Fitting a minibinder to an interferon gamma-like protein

The surface this binder covers lies mainly near the N-terminus of an interferon gamma-like protein from Anguimorpha, where helices and a connecting loop display many nonpolar side chains. The binder has 73 residues and three helices.

Target sequence, possibly a single domain: MVWQICLFVFLTISCSDGQHISSSTFEHIQRAIEKLEIDFNTSHSDVARGEPVFIDKLMSSRWSQTKERKILLAQIISMYHTMLSNISKSQSSEHIRDLKEALKDYERKYSEYLEQAKDLIKLSKVSMDDSKIQRKAAAEIFQVLQQVNVEENRRKRRRRQNPQVQKGYRPSFRA

Starting binder: SDEEFEQVERQLRDFLDDFLEDLRESGKDVDEDELRREFERHLEELRRAMREGDDKRIVDVFARMAEMLERYQ

In silico complex, binder last:
Amino acid sequence: MVWQICLFVFLTISCSDGQHISSSTFEHIQRAIEKLEIDFNTSHSDVARGEPVFIDKLMSSRWSQTKERKILLAQIISMYHTMLSNISKSQSSEHIRDLKEALKDYERKYSEYLEQAKDLIKLSKVSMDDSKIQRKAAAEIFQVLQQVNVEENRRKRRRRQNPQVQKGYRPSFRA
Amino acid sequence: SDEEFEQVERQLRDFLDDFLEDLRESGKDVDEDELRREFERHLEELRRAMREGDDKRIVDVFARMAEMLERYQ
Repeated sequence: MVWQICLFVFLTISCSDGQHISSSTFEHIQRAIEKLEIDFNTSHSDVARGEPVFIDKLMSSRWSQTKERKILLAQIISMYHTMLSNISKSQSSEHIRDLKEALKDYERKYSEYLEQAKDLIKLSKVSMDDSKIQRKAAAEIFQVLQQVNVEENRRKRRRRQNPQVQKGYRPSFRA
Repeated sequence: SDEEFEQVERQLRDFLDDFLEDLRESGKDVDEDELRREFERHLEELRRAMREGDDKRIVDVFARMAEMLERYQ
């Protein structure tokens, strides 16, 4: 759990253009994480046997692309903030408050990516079996296909601009 | 084995590539080879800390990597 949180926090720092992140941020978070681990008794073997909650996705090659990872990270940060907010309702602890504040600061830095994550979650919850939704979606399909064409044209322009990168194409078939 | 470290290593290297690209776009004159060598030293230390399960050293390595990159901004 420790190295996974550290990696998550470290990768989110790269999203701040020209901003300074002091080493005290890590030290503050480190202390709070140590207290949280004690709170949840995370050194027990029960925790090691448990399924990963986030880290399996963060380590997947599926999520290695920079833009998509920023959306994933923003969602994960928001989920930790929600978890800590729920915990703080039943106990007042300095380290819980400190963690919440630190995560909120990073959540603000990535608010654009968090909104993108929220949009994807909302889409996944749309019931495509509802007839009103089907009718509205059917009215929109032409515009959606237009956007597919726009994206395909962008791919074709990249190929035209870099013909030597496509050296693998060899129409050497003779008659 | 070190499968977890290899995944972390790949992500940290990808991050460094993006960081160096941003530095070039900002016009800063940075010795990229020296920065990469220093980053590699941190990766090696991270590998050992992860093999030993030394959580405090893991946090320290990440903090030192962040400090290093801050000096180049």

Every structure and every effect of a replacement is inferred by computation, not measured. Each step alters the parent sequence, meaning the best binder so far.

Problem 1. Binder E4, in helix 1, rests against target W3, while Q7 and D18 have no steady partners. Would E4K/Q7K/D18L be worth keeping?

Solution. No, predicted binding declines, and the parent stays. The variant cannot be placed reliably. It removes two negative charges and adds two positive ones, which may disturb the helix, but no single replacement can be blamed.

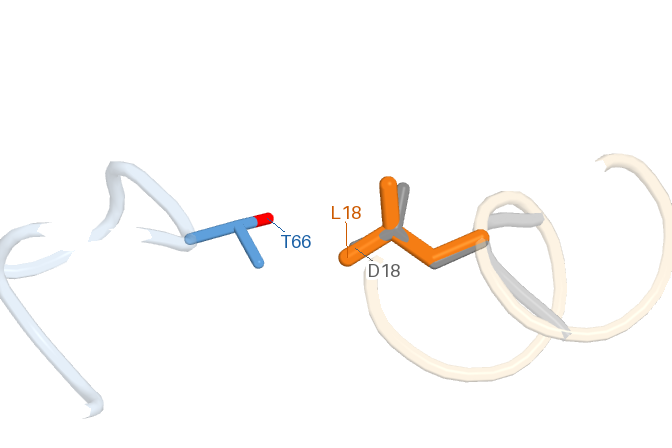
D18L near target T66, with the old side chain gray, the new one orange and target residues blue. In every panel, a dashed line is a polar contact in that particular model; the text counts only contacts that most of the models share.

Problem 2. Binder D55, in helix 3, touches target V2; R10 and K56 make no lasting contact. Is the R10K/D55S/K56S version a better binder than the parent?

Solution. No, it is predicted to be poorer and is dropped. Its position on the target is uncertain. Two serines could weaken helix 3, and the smaller residue at 55 might lose touch with V2.

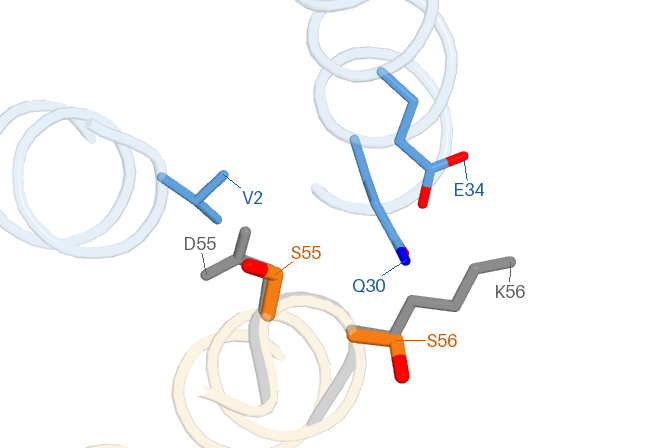
D55S/K56S with target V2, Q30 and E34.

Problem 3. In binder helix 3, V59 meets target C6 and Q30, and F62 lies against C6, L7, F10 and F26. How does V59L/F62V look for binding?

Solution. Poor: modelled binding deteriorates, so the parent stands. No dependable arrangement emerges. Valine probably cannot fill the space of a ring that touches four target residues, though V59L may contribute too.

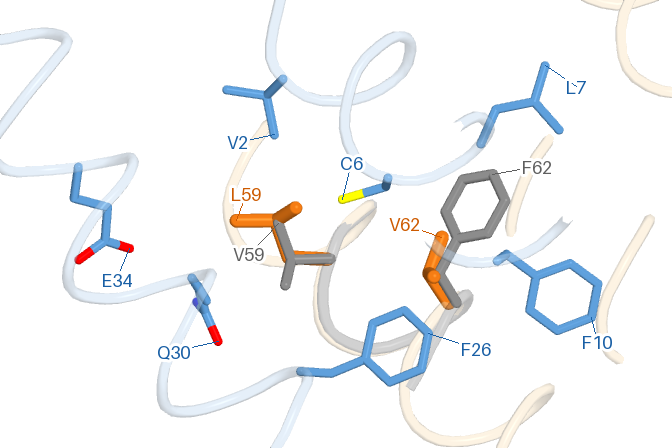
V59L/F62V with target residues including C6, L7, F10 and F26.

Problem 4. Binder D14 has no steady partner, and E67, in helix 3, grazes target S23. Would adopting D14E/E67I help?

Solution. Not especially; predicted binding hardly changes, and the parent is retained. Binder E14 remains unengaged, I67 only brushes target I21, and binder V59 gains contact with target F26. The added hydrophobic side chain apparently buries too little to matter.

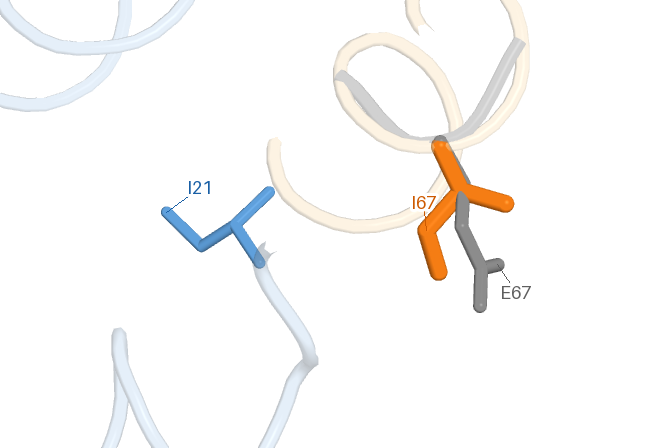
E67I beside target I21.

Problem 5. Binder Q11, in helix 1, lightly touches target L7 and L11, while D18 and F39 have no regular target contact. Does Q11M/D18P/F39N make a better binder?

Solution. No, it is expected to bind less well and is set aside. The complex is poorly defined. Proline can break helix 1, and asparagine at 39 may weaken the binder's core, so methionine's own effect is unknown.

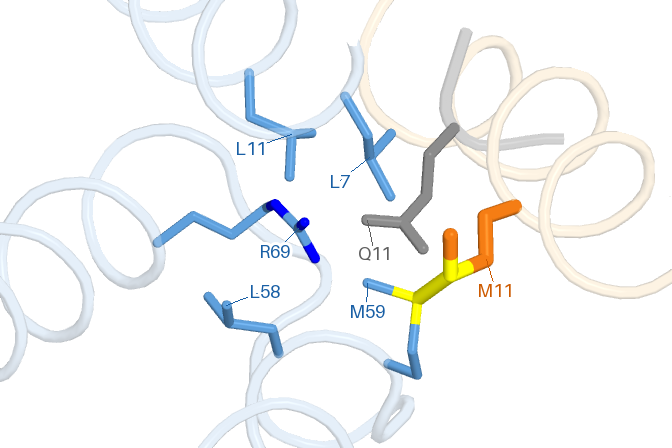
Q11M with target L7, L11, L58, M59 and R69.

Problem 6. Binder F15 contacts target F10, L11 and S14; M50, in helix 2, touches W3; and V59 meets C6 and Q30. What is the outlook for F15L/M50F/V59Q?

Solution. Unfavorable: computed binding falls, and the parent remains. No clear docking is found. Three nonpolar contacts change in size or polarity together, and any could spoil the fit.

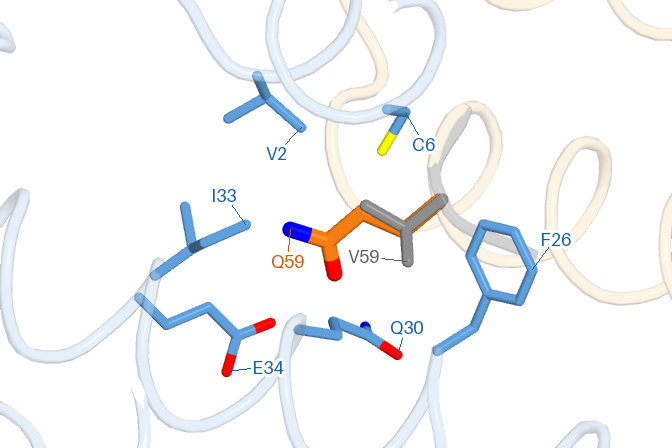
V59Q with target residues including C6, F26 and Q30.

Problem 7. In binder helix 1, V8 touches target W3 and L7, and Q11 grazes L7 and L11. In helix 3, A66 contacts only target F10. Is V8L/Q11L/A66L worth adopting?

Solution. Yes, predicted binding improves greatly, and this becomes the parent sequence. Binder L8 keeps the same partners, binder L11 sits firmly against target L7, L11 and M59, and L66 reaches target F10, I13, S23 and F26. Binder E70 and Q73 also gain contact with target I21. In exchange, binder L12, F15 and M65 each lose a contact, and E67 lies near the like-charged target E27. The leucines probably fill hydrophobic space that smaller or polar residues covered poorly, but they share the credit.

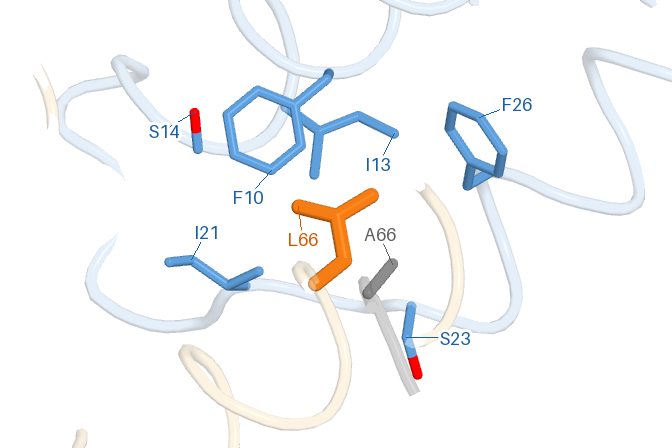
A66L with target F10, I13, S14, I21, S23 and F26.

Problem 8. Binder F15 now lies against target F10, S14 and C15, while D14 and E32 have no steady partners. Does D14S/F15W/E32R outperform the parent?

Solution. No, it is predicted to be far poorer and is discarded. Binder W15 touches target F10, L11 and S14 and hydrogen-bonds to S14, while positions 14 and 32 stay unengaged. These contacts do not explain the decline, and a new hydrogen bond evidently guarantees nothing.

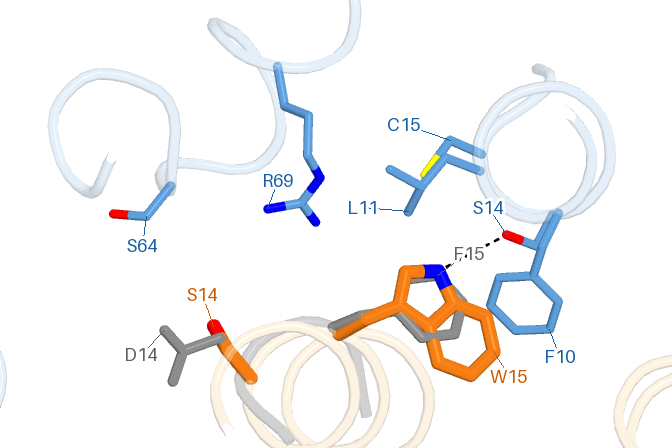
D14S/F15W with target residues including F10, L11, S14 and C15.

Problem 9. Neither binder E21, in helix 1, nor E32, in helix 2, steadily touches the target. How does E21I/E32V look?

Solution. Very poor: modelled binding drops sharply, and the parent is kept. Neither new residue engages the target, and the like-charge pairing of binder E67 with target E27 disappears. The contacts offer no explanation; perhaps the glutamates support the binder's fold.

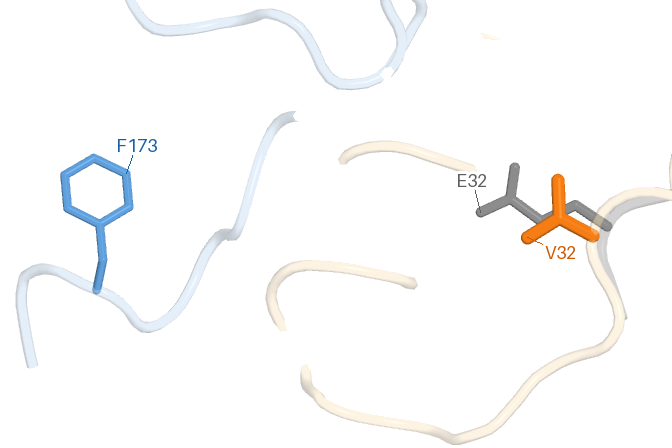
E32V with target F173.

Problem 10. In binder helix 3, D55 touches target V2, F62 meets C6, L7, F10 and F26, and L66 covers F10, I13, S23 and F26. Would D55N/F62K/L66I be worth keeping?

Solution. No, predicted binding declines steeply, so the parent stays. The variant finds no reliable seat. Lysine would put a charge among nonpolar residues, and isoleucine branches closer to the backbone than leucine; either could disrupt this patch.

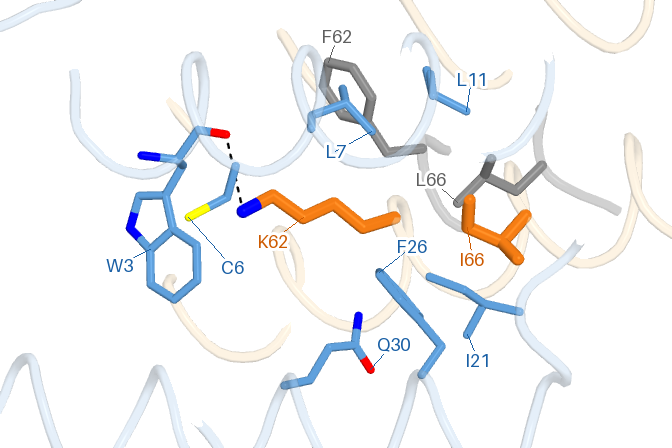
F62K/L66I with target residues including C6, L7, I21 and F26.

Problem 11. Binder Q7 brushes target M59, and R64, in helix 3, forms a salt bridge with target E27. Is the Q7K/R64Q version the better binder?

Solution. Yes, it is predicted to bind better and becomes the parent sequence. Binder K7 still only grazes target M59, and Q64 has no steady partner, so the contacts leave the gain unexplained. The salt bridge seems dispensable, perhaps because water competes for such charges. Q7K also appears in the unsuccessful first step, a reminder that a group's result need not apply to each member.

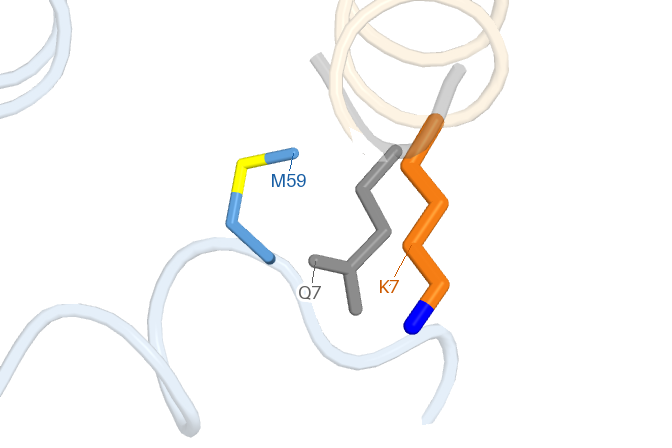
Q7K beside target M59.

Problem 12. Binder E67 touches target S23 and sits near the like-charged E27. Binder E70 contacts target I21 and hydrogen-bonds to the backbone and side chain of S23. What are the prospects for E67R/E70Q?

Solution. Poor: computed binding deteriorates greatly, and the parent holds. The placement becomes uncertain. Arginine might be expected to suit target E27, but glutamine may accept the S23 hydrogen bonds less well than glutamate. The two effects cannot be separated.

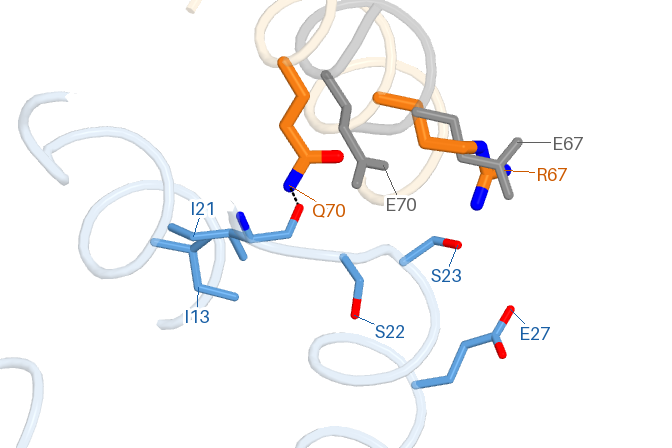
E67R/E70Q with target I13, I21, S22, S23 and E27.

Problem 13. Binder L8 contacts target W3 and L7, binder L11 meets target L7, L11 and M59, and L66 covers target F10, I13, S23 and F26. Should L8A/L11I/L66A be adopted?

Solution. No, predicted binding is much weaker, and the leucines stay. No trustworthy complex results. The alanines probably leave gaps, while isoleucine changes the shape at position 11. This supports the three leucines as a group.

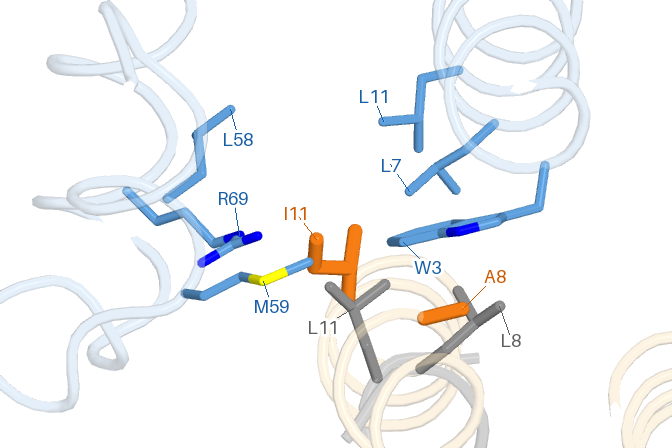
L8A/L11I with target W3, L7, L11, L58, M59 and R69.

Problem 14. Binder M65 just reaches target F10, while its neighbor L66 lies against F10, I13, S23 and F26. Does M65L/L66A give a better binder?

Solution. No, it is expected to bind far less well and is dropped. Its docking is unresolved. Losing leucine's reach at 66 is the likelier cause, since M65 makes so little contact, although that replacement is not tested alone.

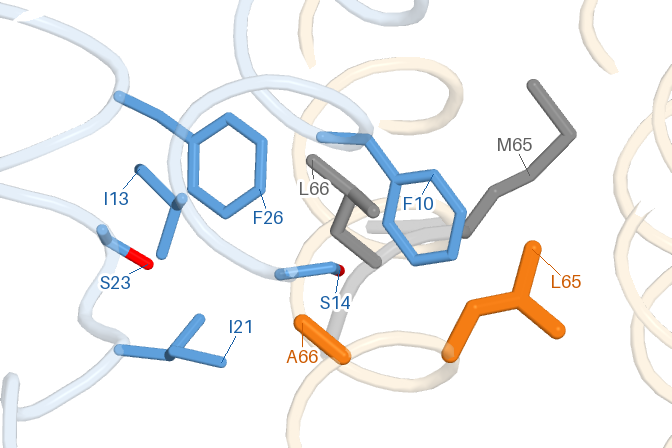
M65L/L66A with target residues including F10, I13, S23 and F26.

Problem 15. Binder L8 touches target W3 and L7, D18 hydrogen-bonds to target T66, and binder L66 contacts target F10, I13, S23 and F26. How does L8M/D18S/L66W look?

Solution. Very poor: modelled binding falls a long way, and the parent is unchanged. The binder cannot be positioned with confidence. Tryptophan may be too bulky for space that leucine fills, and serine may not reach target T66.

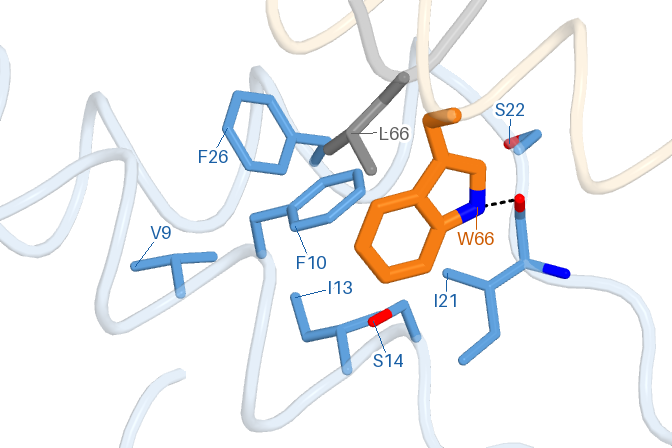
L66W with target residues including F10, I13, I21 and F26.

The best design overall comes from step 11 and carries Q7K/V8L/Q11L/R64Q/A66L. It is predicted to bind far better than the starting binder, with a confidently modelled interface.

Final binder: SDEEFEKLERLLRDFLDDFLEDLRESGKDVDEDELRREFERHLEELRRAMREGDDKRIVDVFAQMLEMLERYQ

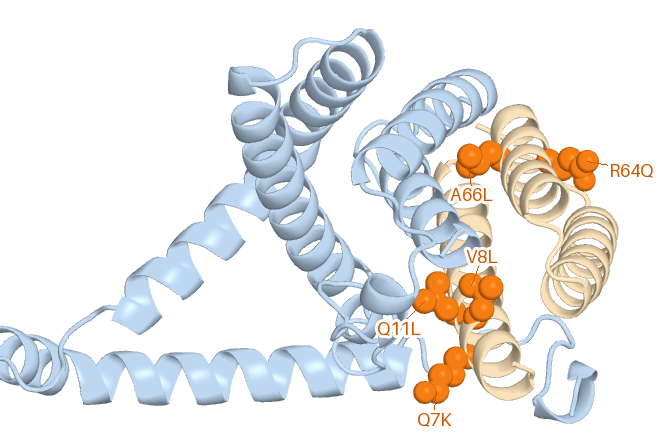
The final complex, with the target pale blue, the binder pale orange and side chains that differ from the start as orange spheres.

The predictions favor a continuous hydrophobic face on binder helices 1 and 3. Leucines at binder positions 8 and 11 cover target W3, L7, L11 and M59. Phenylalanine at 62 and leucine at 66 surround target F10 and F26, supported by binder F15 and V59. At the edges, the favored design has binder E70 hydrogen-bonding to target S23, Q73 to the backbone of I21, and D18 to T66, with no salt bridge from position 64.

Because replacements come in groups, the cautions are tentative. The predictions disfavor a small or charged residue at binder 62; alanine, isoleucine or tryptophan at 66; proline within helix 1; and nonpolar residues in place of the glutamates at 21 and 32. Above all, they favor nonpolar side chains sized to fit the target's hydrophobic patch.